Side-chain substitutions in a minibinder against ATP synthase subunit delta

The target is ATP synthase subunit delta from Xanthomonas campestris pv. campestris.

Target sequence: MSQALTLARPYARAAFAIAREGGKFAPWSDALAFSAQVAGDPRVAALLLNPALHQDQAVTLLAPPAAEADYQRFLGLLADAQRLALLPEIAGLYEQLRAEAEHVVKATVTSATDMSPAELATITAALKKRFGREVDVTTAVDASLIGGAVIDTGEMVIDGSLKGKLARLQNSLAH

Starting binder sequence: RSNREIFLERLERIEREAVAAGGAGNQDWARQVRRIVDEVRGLSTPSARRFMARMERMYRRMQAV

Folding the sequences together gives this model.
Amino acid sequence: MSQALTLARPYARAAFAIAREGGKFAPWSDALAFSAQVAGDPRVAALLLNPALHQDQAVTLLAPPAAEADYQRFLGLLADAQRLALLPEIAGLYEQLRAEAEHVVKATVTSATDMSPAELATITAALKKRFGREVDVTTAVDASLIGGAVIDTGEMVIDGSLKGKLARLQNSLAH
Amino acid sequence: RSNREIFLERLERIEREAVAAGGAGNQDWARQVRRIVDEVRGLSTPSARRFMARMERMYRRMQAV
């Protein structure tokens, strides 16, 4: 019960790390769900326990059609460790890790000049407060902003640049 | 080719390799694999039908068309 989750957790973390590094959360979610369904079937589970089943046969049986090489190697590692039966638990823990990661807001903060660590901490704290979640900040420099910063989260842009403030002021005066 | 056909082909390969390896233990193993092939091919139990239906839904989700 909790033993299976304890044994499965390192493998789920490994799968998560590979998927994150490759930017492939969705494909790995699909592949793990497929392998977990197959491995979770009682008929297949009995086959997986039989020592006559070779490791390459097990990988082939559990891999979705057209599985990536990295995913096939991951299944091979599970087969070597005799942990293929944990695939349902591994898939569930992977989805938990993915959900936690996807709640992190990714923000690009573009400023006119290099941002000090203190300024970055202030902006990061404000973004955490605004979004109610952890924030992963990447910085960039664009001298054309004149001053201030533009914060882009992919879904929202907060333009606090001097360039932007001047443009808005110009629009206000033109009415 | 459907996921059912791919899965059955994979099992039938495992069976053929066991038969080719020979010996009573591998013959018993081959019979175990054949039993599963026959059950899945025939969709002869509600469990086999549910298993195959889930596999087909997952395959469709993985296709980009």

All structures and binding effects described here are computed predictions, and none has been measured.

The first variant makes F7K in helix 1 of the starting design, which serves as the parent. The binder's Phe7 rests against the target's Val44 and Leu61. Predicted binding is reduced, and the parent stays. The model cannot place the variant reliably, but a likely problem is that lysine brings a charge to a nonpolar patch that cannot compensate it for the loss of water.

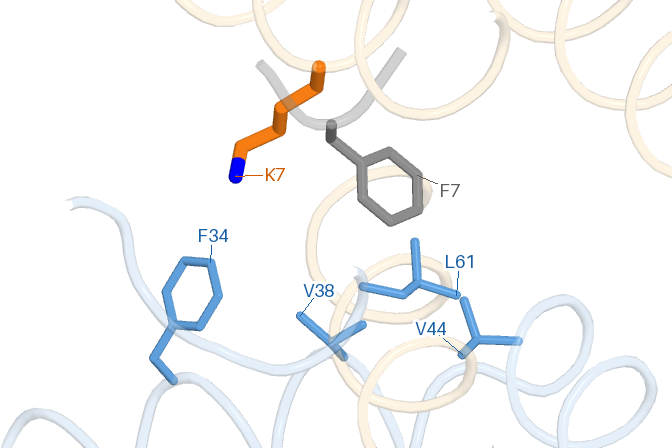
F7K overlaid on the parent's pose, with the old side chain in gray, the new one in orange, and target Phe34, Val38, Val44 and Leu61 in blue. Only one of the repeated predictions is pictured each time, with dashes for its possible hydrogen bonds; the text goes by what most predictions agree on, which may be fewer bonds.

F7I replaces the same ring, on target Val44 and Leu61, with a branched aliphatic group. This variant is expected to be a weaker binder, so Phe7 remains. Its bound position is also uncertain. The two results together suggest that hydrophobicity alone is insufficient here, and that the reach or flat shape of phenylalanine matters.

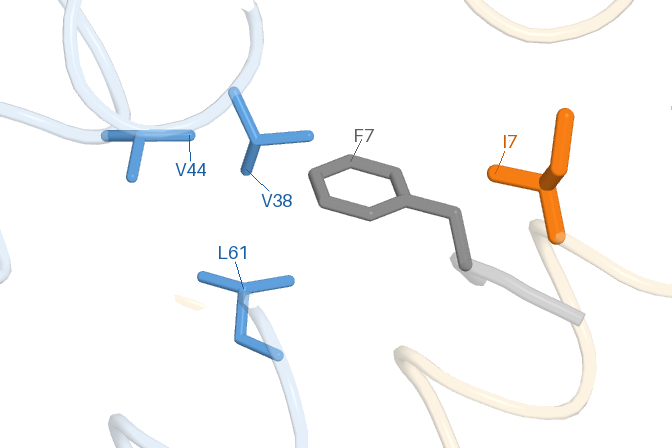
F7I beside target Val38, Val44 and Leu61.

In helix 3, S47A removes the hydroxyl with which the binder's Ser47 hydrogen-bonds to target Arg43. The substitution is computed to be unfavorable and is dropped. No dependable model of the complex results, but alanine's methyl group cannot accept a hydrogen bond, and that loss is the simplest explanation.

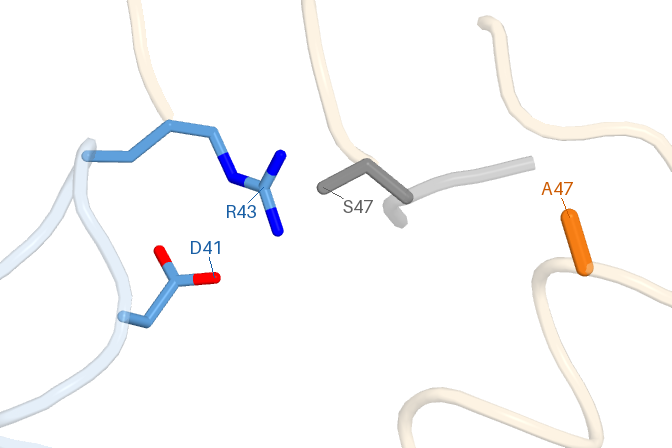
S47A superposed on the parent's pose, near target Asp41 and Arg43.

V65R changes the binder's C-terminal residue, a loop valine with no consistent contact to the target. Predicted binding is greatly improved, and this variant becomes the parent. Arg65 lies against target Ala26 and forms a salt bridge with target Asp30. Elsewhere, binder Asn3 now meets target Phe34, and binder Met55 meets target Gln37. The long, positive side chain probably secures the end of the binder by reaching a carboxylate that valine cannot use.

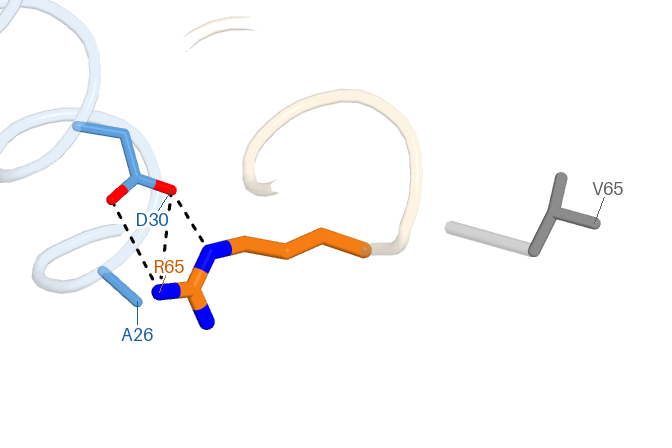
V65R with target Ala26 and Asp30, the earlier binder overlaid on the variant's pose.

A48D puts a carboxylate in helix 3, where the binder's Ala48 only grazes target Arg43. By the model, the variant is much less likely to bind, and alanine is kept. There is no trustworthy structure from which to read new contacts. Although an acid near an arginine looks attractive, a salt bridge needs suitable geometry, and aspartate may instead be crowded or cut off from water. It also favors a helix less than alanine does.

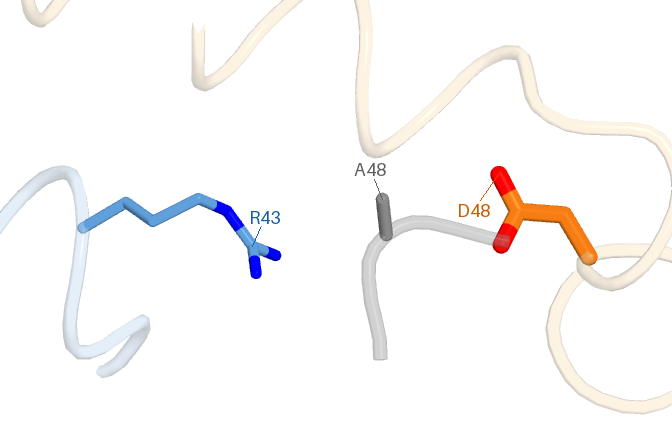
A48D placed on the parent's pose, next to target Arg43.

R65Q exchanges the binder's terminal arginine, which touches target Ala26 and pairs with target Asp30, for a neutral amide. Predicted binding is reduced, so Arg65 stays. Gln65 hydrogen-bonds to the same aspartate, but the salt bridge and the alanine contact disappear. Binder Met55 also loses target Gln37, while binder Phe7 picks up target Val44. With valine and glutamine both behind arginine, positive charge and length appear to be what this position rewards.

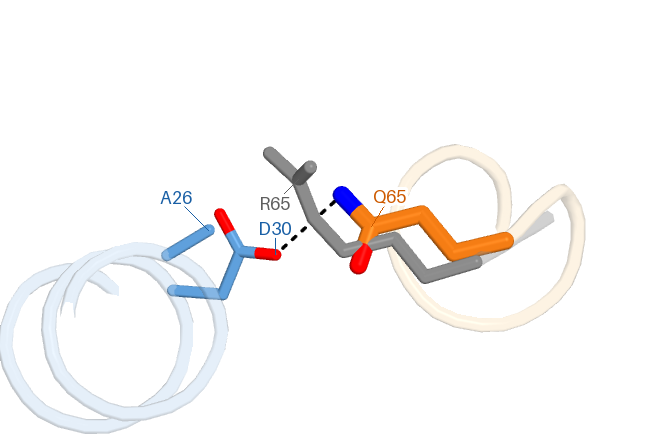
R65Q alongside target Ala26 and Asp30.

S47A is now made in the parent carrying Arg65, again removing the binder hydroxyl that bonds to target Arg43. It is computed to be strongly unfavorable, and serine is retained. Once more the binder has no well-defined placement. A penalty in both backgrounds suggests that this small polar contact matters, and that the terminal salt bridge cannot stand in for it.

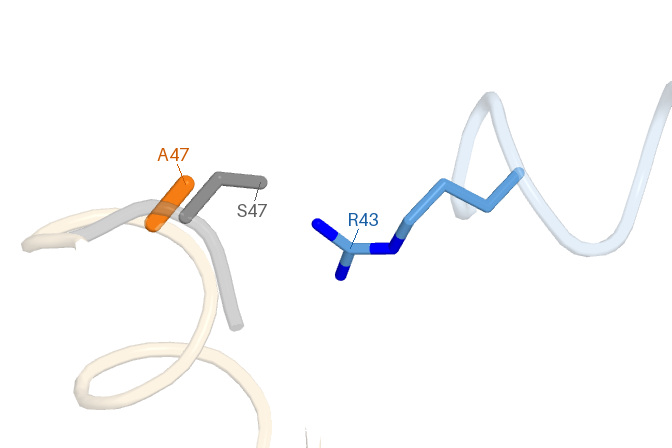
S47A and the target's Arg43.

F51Y adds a hydroxyl to the binder's Phe51, a helix 3 residue that sits against target Val38 and Asp41. The variant is expected to be a much weaker binder and is set aside. Its contacts cannot be assigned with confidence. One plausible reading is that the tip of the ring occupies a snug space, with neither room nor a well-placed partner for a hydroxyl.

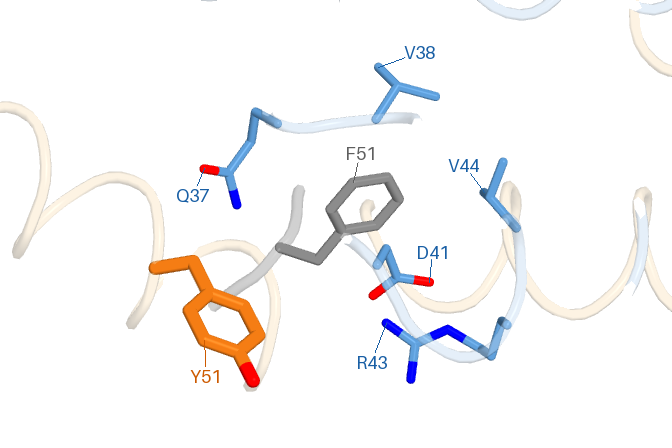
F51Y overlaid on the parent's pose, among target Gln37, Val38, Asp41, Arg43 and Val44.

In helix 2, W29L shrinks the binder's Trp29, which covers target Leu47, Asn50, Ala52 and Leu53. Predicted binding is improved, and Leu29 joins Arg65 in the parent. Leucine keeps all of those partners except target Leu47, which binder Val33 now contacts. Binder Gln32 gains a hydrogen bond to the backbone of target Ala46, and binder Phe7 gains contact with target Val44. Meanwhile, the binder's Asn3, Met55 and Tyr59 lose touch with target Phe34, Gln37 and Pro65, respectively. The smaller hydrophobic group may let helix 2 settle more closely, outweighing those losses.

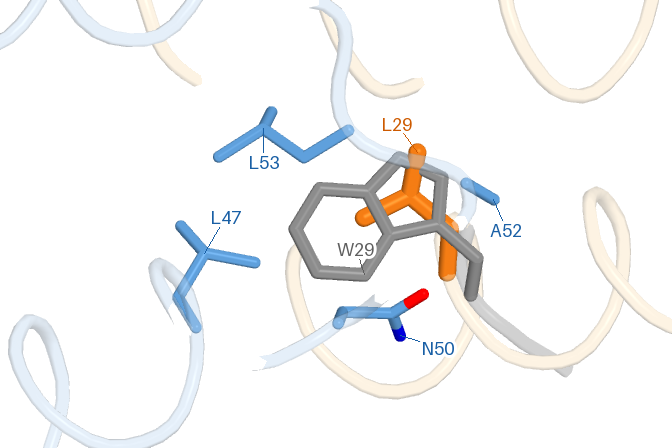
W29L with target Leu47, Asn50, Ala52 and Leu53, the earlier binder superposed on the variant's pose.

L29R puts a charged side chain where the binder's leucine meets target Asn50, Ala52 and Leu53. The model makes this variant far less likely to bind, so Leu29 is carried forward. Arg29 merely brushes target Asn50, and a new contact between binder Met62 and target Phe34 evidently does not compensate. Across tryptophan, leucine and arginine, this target loop seems to prefer a nonpolar partner of moderate size.

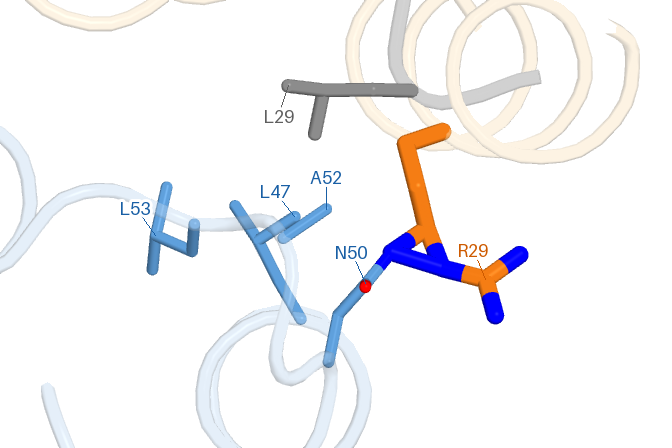
L29R near target Leu47, Asn50, Ala52 and Leu53.

N3Y alters the start of helix 1, where the binder's Asn3 makes only glancing contact with target Phe34 and Pro65. The variant is expected to be a much stronger binder and becomes the parent, now carrying Tyr3, Leu29 and Arg65. The tyrosine packs against both of those target residues. In helix 3, binder Phe51 gains target Val44, while binder Met55 and Tyr59 recover target Gln37 and Pro65, respectively. Aromatic rings fit well against phenylalanine and proline, so tyrosine probably fills space that asparagine leaves open and may help seat the neighboring helix.

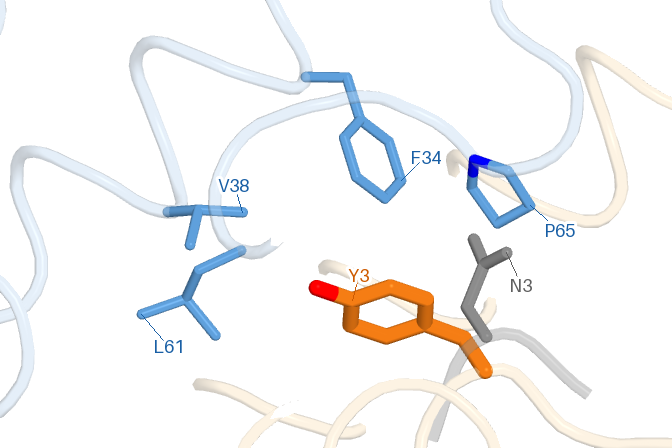
N3Y with target Phe34, Val38, Leu61 and Pro65.

M58Q introduces an amide in helix 3, where the binder's Met58 lies across target Ala33, Phe34 and Gln37. Predicted binding is essentially unchanged, and the parent is kept. Gln58 retains only target Phe34 from that group but adds a hydrogen bond to the backbone of target Asp30. Binder Tyr3 also loses target Pro65. The new polar interaction may roughly offset the lost packing.

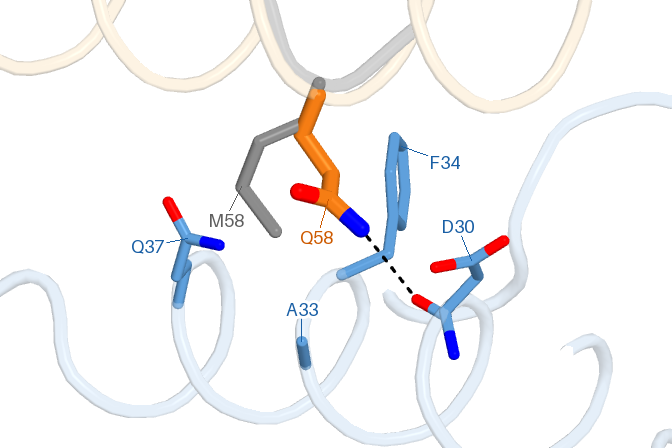
M58Q beside target Asp30, Ala33, Phe34 and Gln37.

E17W places a large ring in helix 1, replacing the binder glutamate that hydrogen-bonds to target Gln57. The substitution is computed to be about neutral and is not adopted. Trp17 gives up that bond and leans on target His54 instead, apparently exchanging one modest interaction for another.

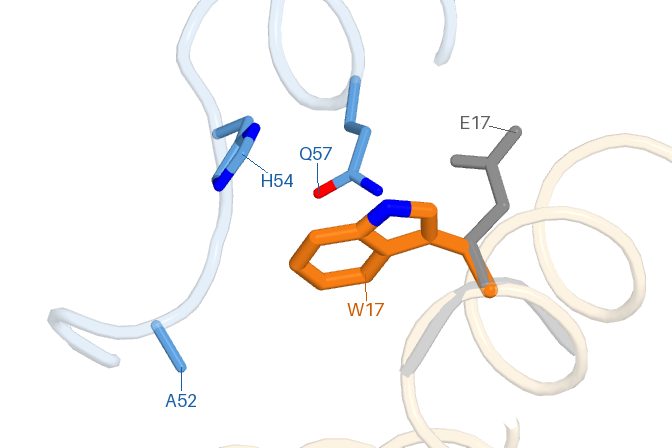
E17W near target Ala52, His54 and Gln57.

M55T shortens the binder's Met55, which reaches from helix 3 to target Phe34, Gln37 and Val38. By the model, this variant is about as likely to bind as the parent, which stays. Thr55 no longer reaches the valine, but it still touches target Phe34 and Gln37 and hydrogen-bonds to the latter. That bond may make up for the smaller nonpolar surface.

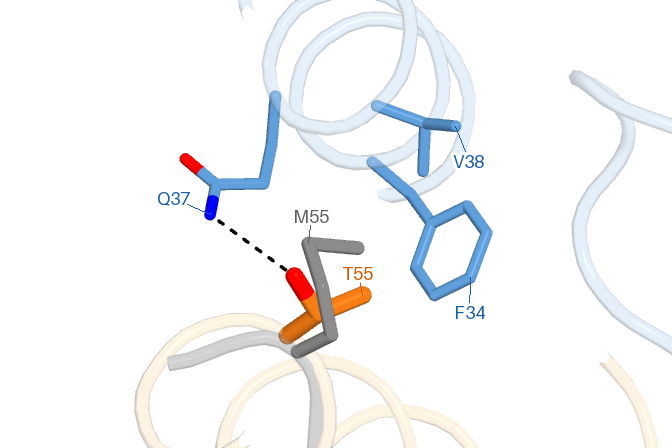
M55T against target Phe34, Gln37 and Val38.

R10L acts on helix 1, where the binder's Arg10 hydrogen-bonds to the backbone of target Thr60 and Ala63 and lies along target Thr60 and Leu61. Predicted binding is about the same, and arginine remains. Leu10 preserves the packing without the hydrogen bonds. Those bonds may add little overall, since the groups involved must give up bonds to water in order to form them.

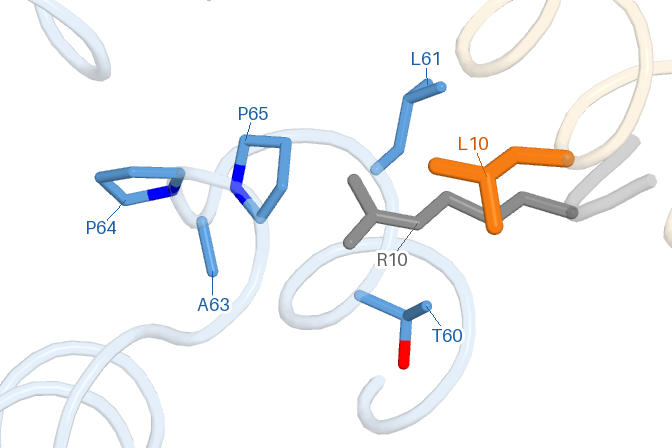
R10L with target Thr60, Leu61, Ala63, Pro64 and Pro65.

E39D trims a methylene from the binder's Glu39 in helix 2, which both touches target Arg43 and forms a salt bridge with it. The variant is expected to bind about as well as the parent and is not carried forward. Asp39 stays in contact with the arginine but loses the salt bridge. This ion pair therefore seems to contribute little, in contrast to the one at the binder's C-terminus.

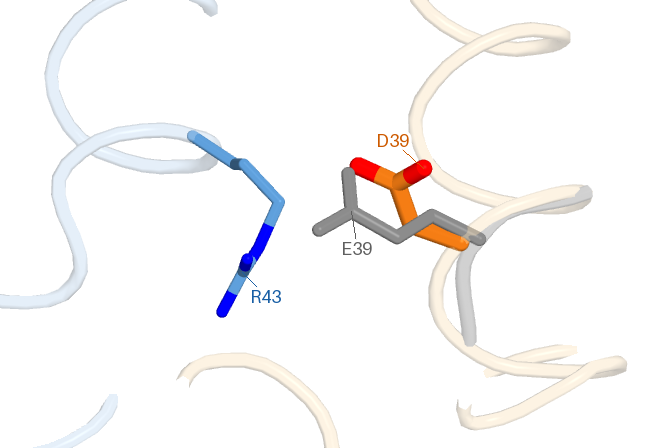
E39D next to target Arg43.

E17R reverses the charge of the binder's Glu17, the hydrogen-bond partner of target Gln57. Predicted binding is largely unchanged, so glutamate stays. Arg17 packs against target His54 and Gln57, hydrogen-bonds to the histidine and forms a salt bridge with target Asp56. These contacts do not explain the lack of a gain. Since glutamate, tryptophan and arginine fare alike, the position may be exposed enough for water to weaken its interactions.

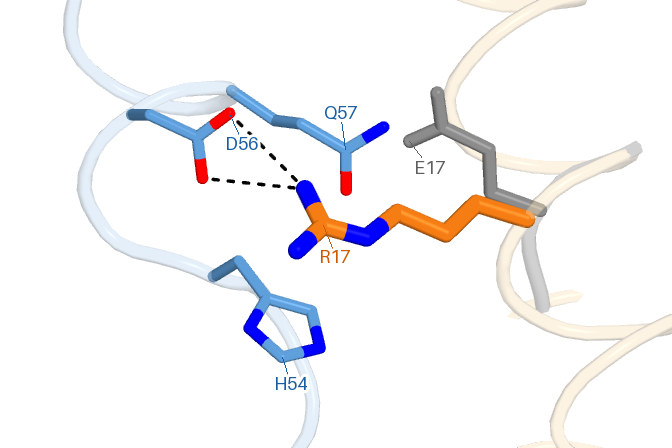
E17R alongside target His54, Asp56 and Gln57.

M55L substitutes a branched hydrocarbon for the binder methionine that contacts target Phe34, Gln37 and Val38. The computed effect is roughly neutral, and Met55 is retained. Leu55 touches the same residues. Taken with the threonine result, this suggests that the site accepts several shapes and has no particular need for sulfur.

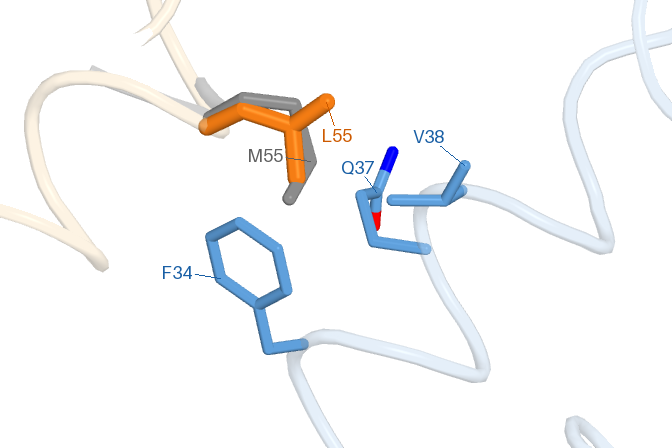
M55L beside target Phe34, Gln37 and Val38.

S44K adds a positive charge in a binder loop, where Ser44 has no lasting contact with the target. Predicted binding is effectively unchanged, and the parent stands. Lys44 finds no steady partner either, presumably because it remains in solvent.

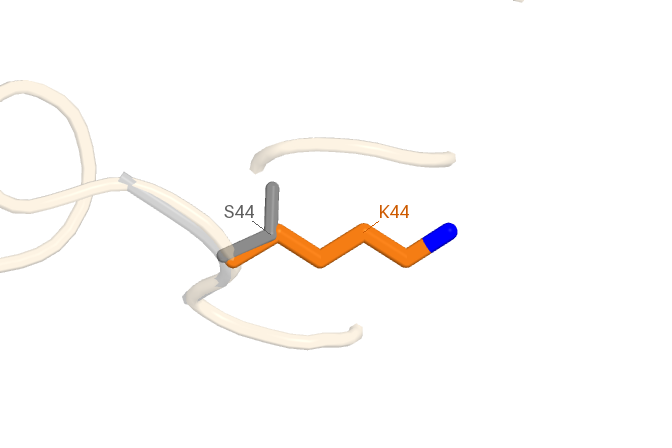
S44K, with no target residue near enough to be drawn.

The best design in the series combines N3Y, W29L and V65R. Its interface is modelled with confidence, and it is expected to be a much stronger binder than the starting design.

Final binder sequence: RSYREIFLERLERIEREAVAAGGAGNQDLARQVRRIVDEVRGLSTPSARRFMARMERMYRRMQAR

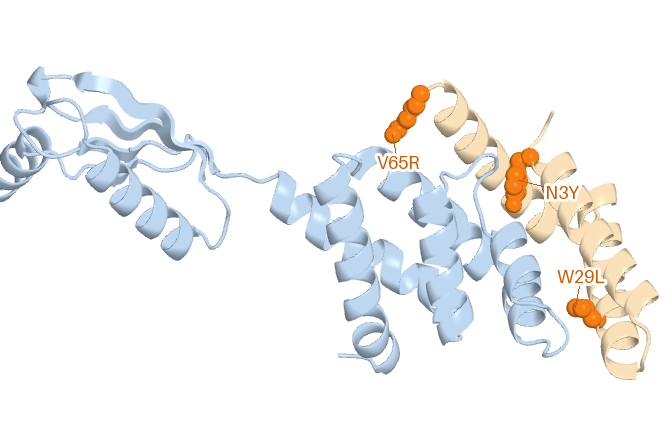
The whole final complex, with the target in pale blue, the binder in pale orange and the side chains that differ from the start as orange spheres.

For this target, the predictions favor well-fitted nonpolar packing from all three binder helices. They prefer tyrosine at binder position 3 against target Phe34 and Pro65, phenylalanine at 7 against target Val44 and Leu61, and phenylalanine at 51 against target Val38, Asp41 and Val44. At binder position 29, leucine suits the target loop of Asn50, Ala52 and Leu53 better than the bulkier tryptophan does. The polar contacts that appear to matter most are from binder Ser47 to target Arg43 and from binder Arg65 to target Asp30.

On the binder, the predictions disfavor positive charge at 7 or 29, isoleucine at 7, an added hydroxyl at 51, aspartate in place of the small Ala48, and loss of the Ser47 hydroxyl or the Arg65 charge. Binder positions 10, 17, 39, 44, 55 and 58 tolerate the substitutions tried, each made singly, with no clear gain in predicted binding even where new hydrogen bonds or a salt bridge appear.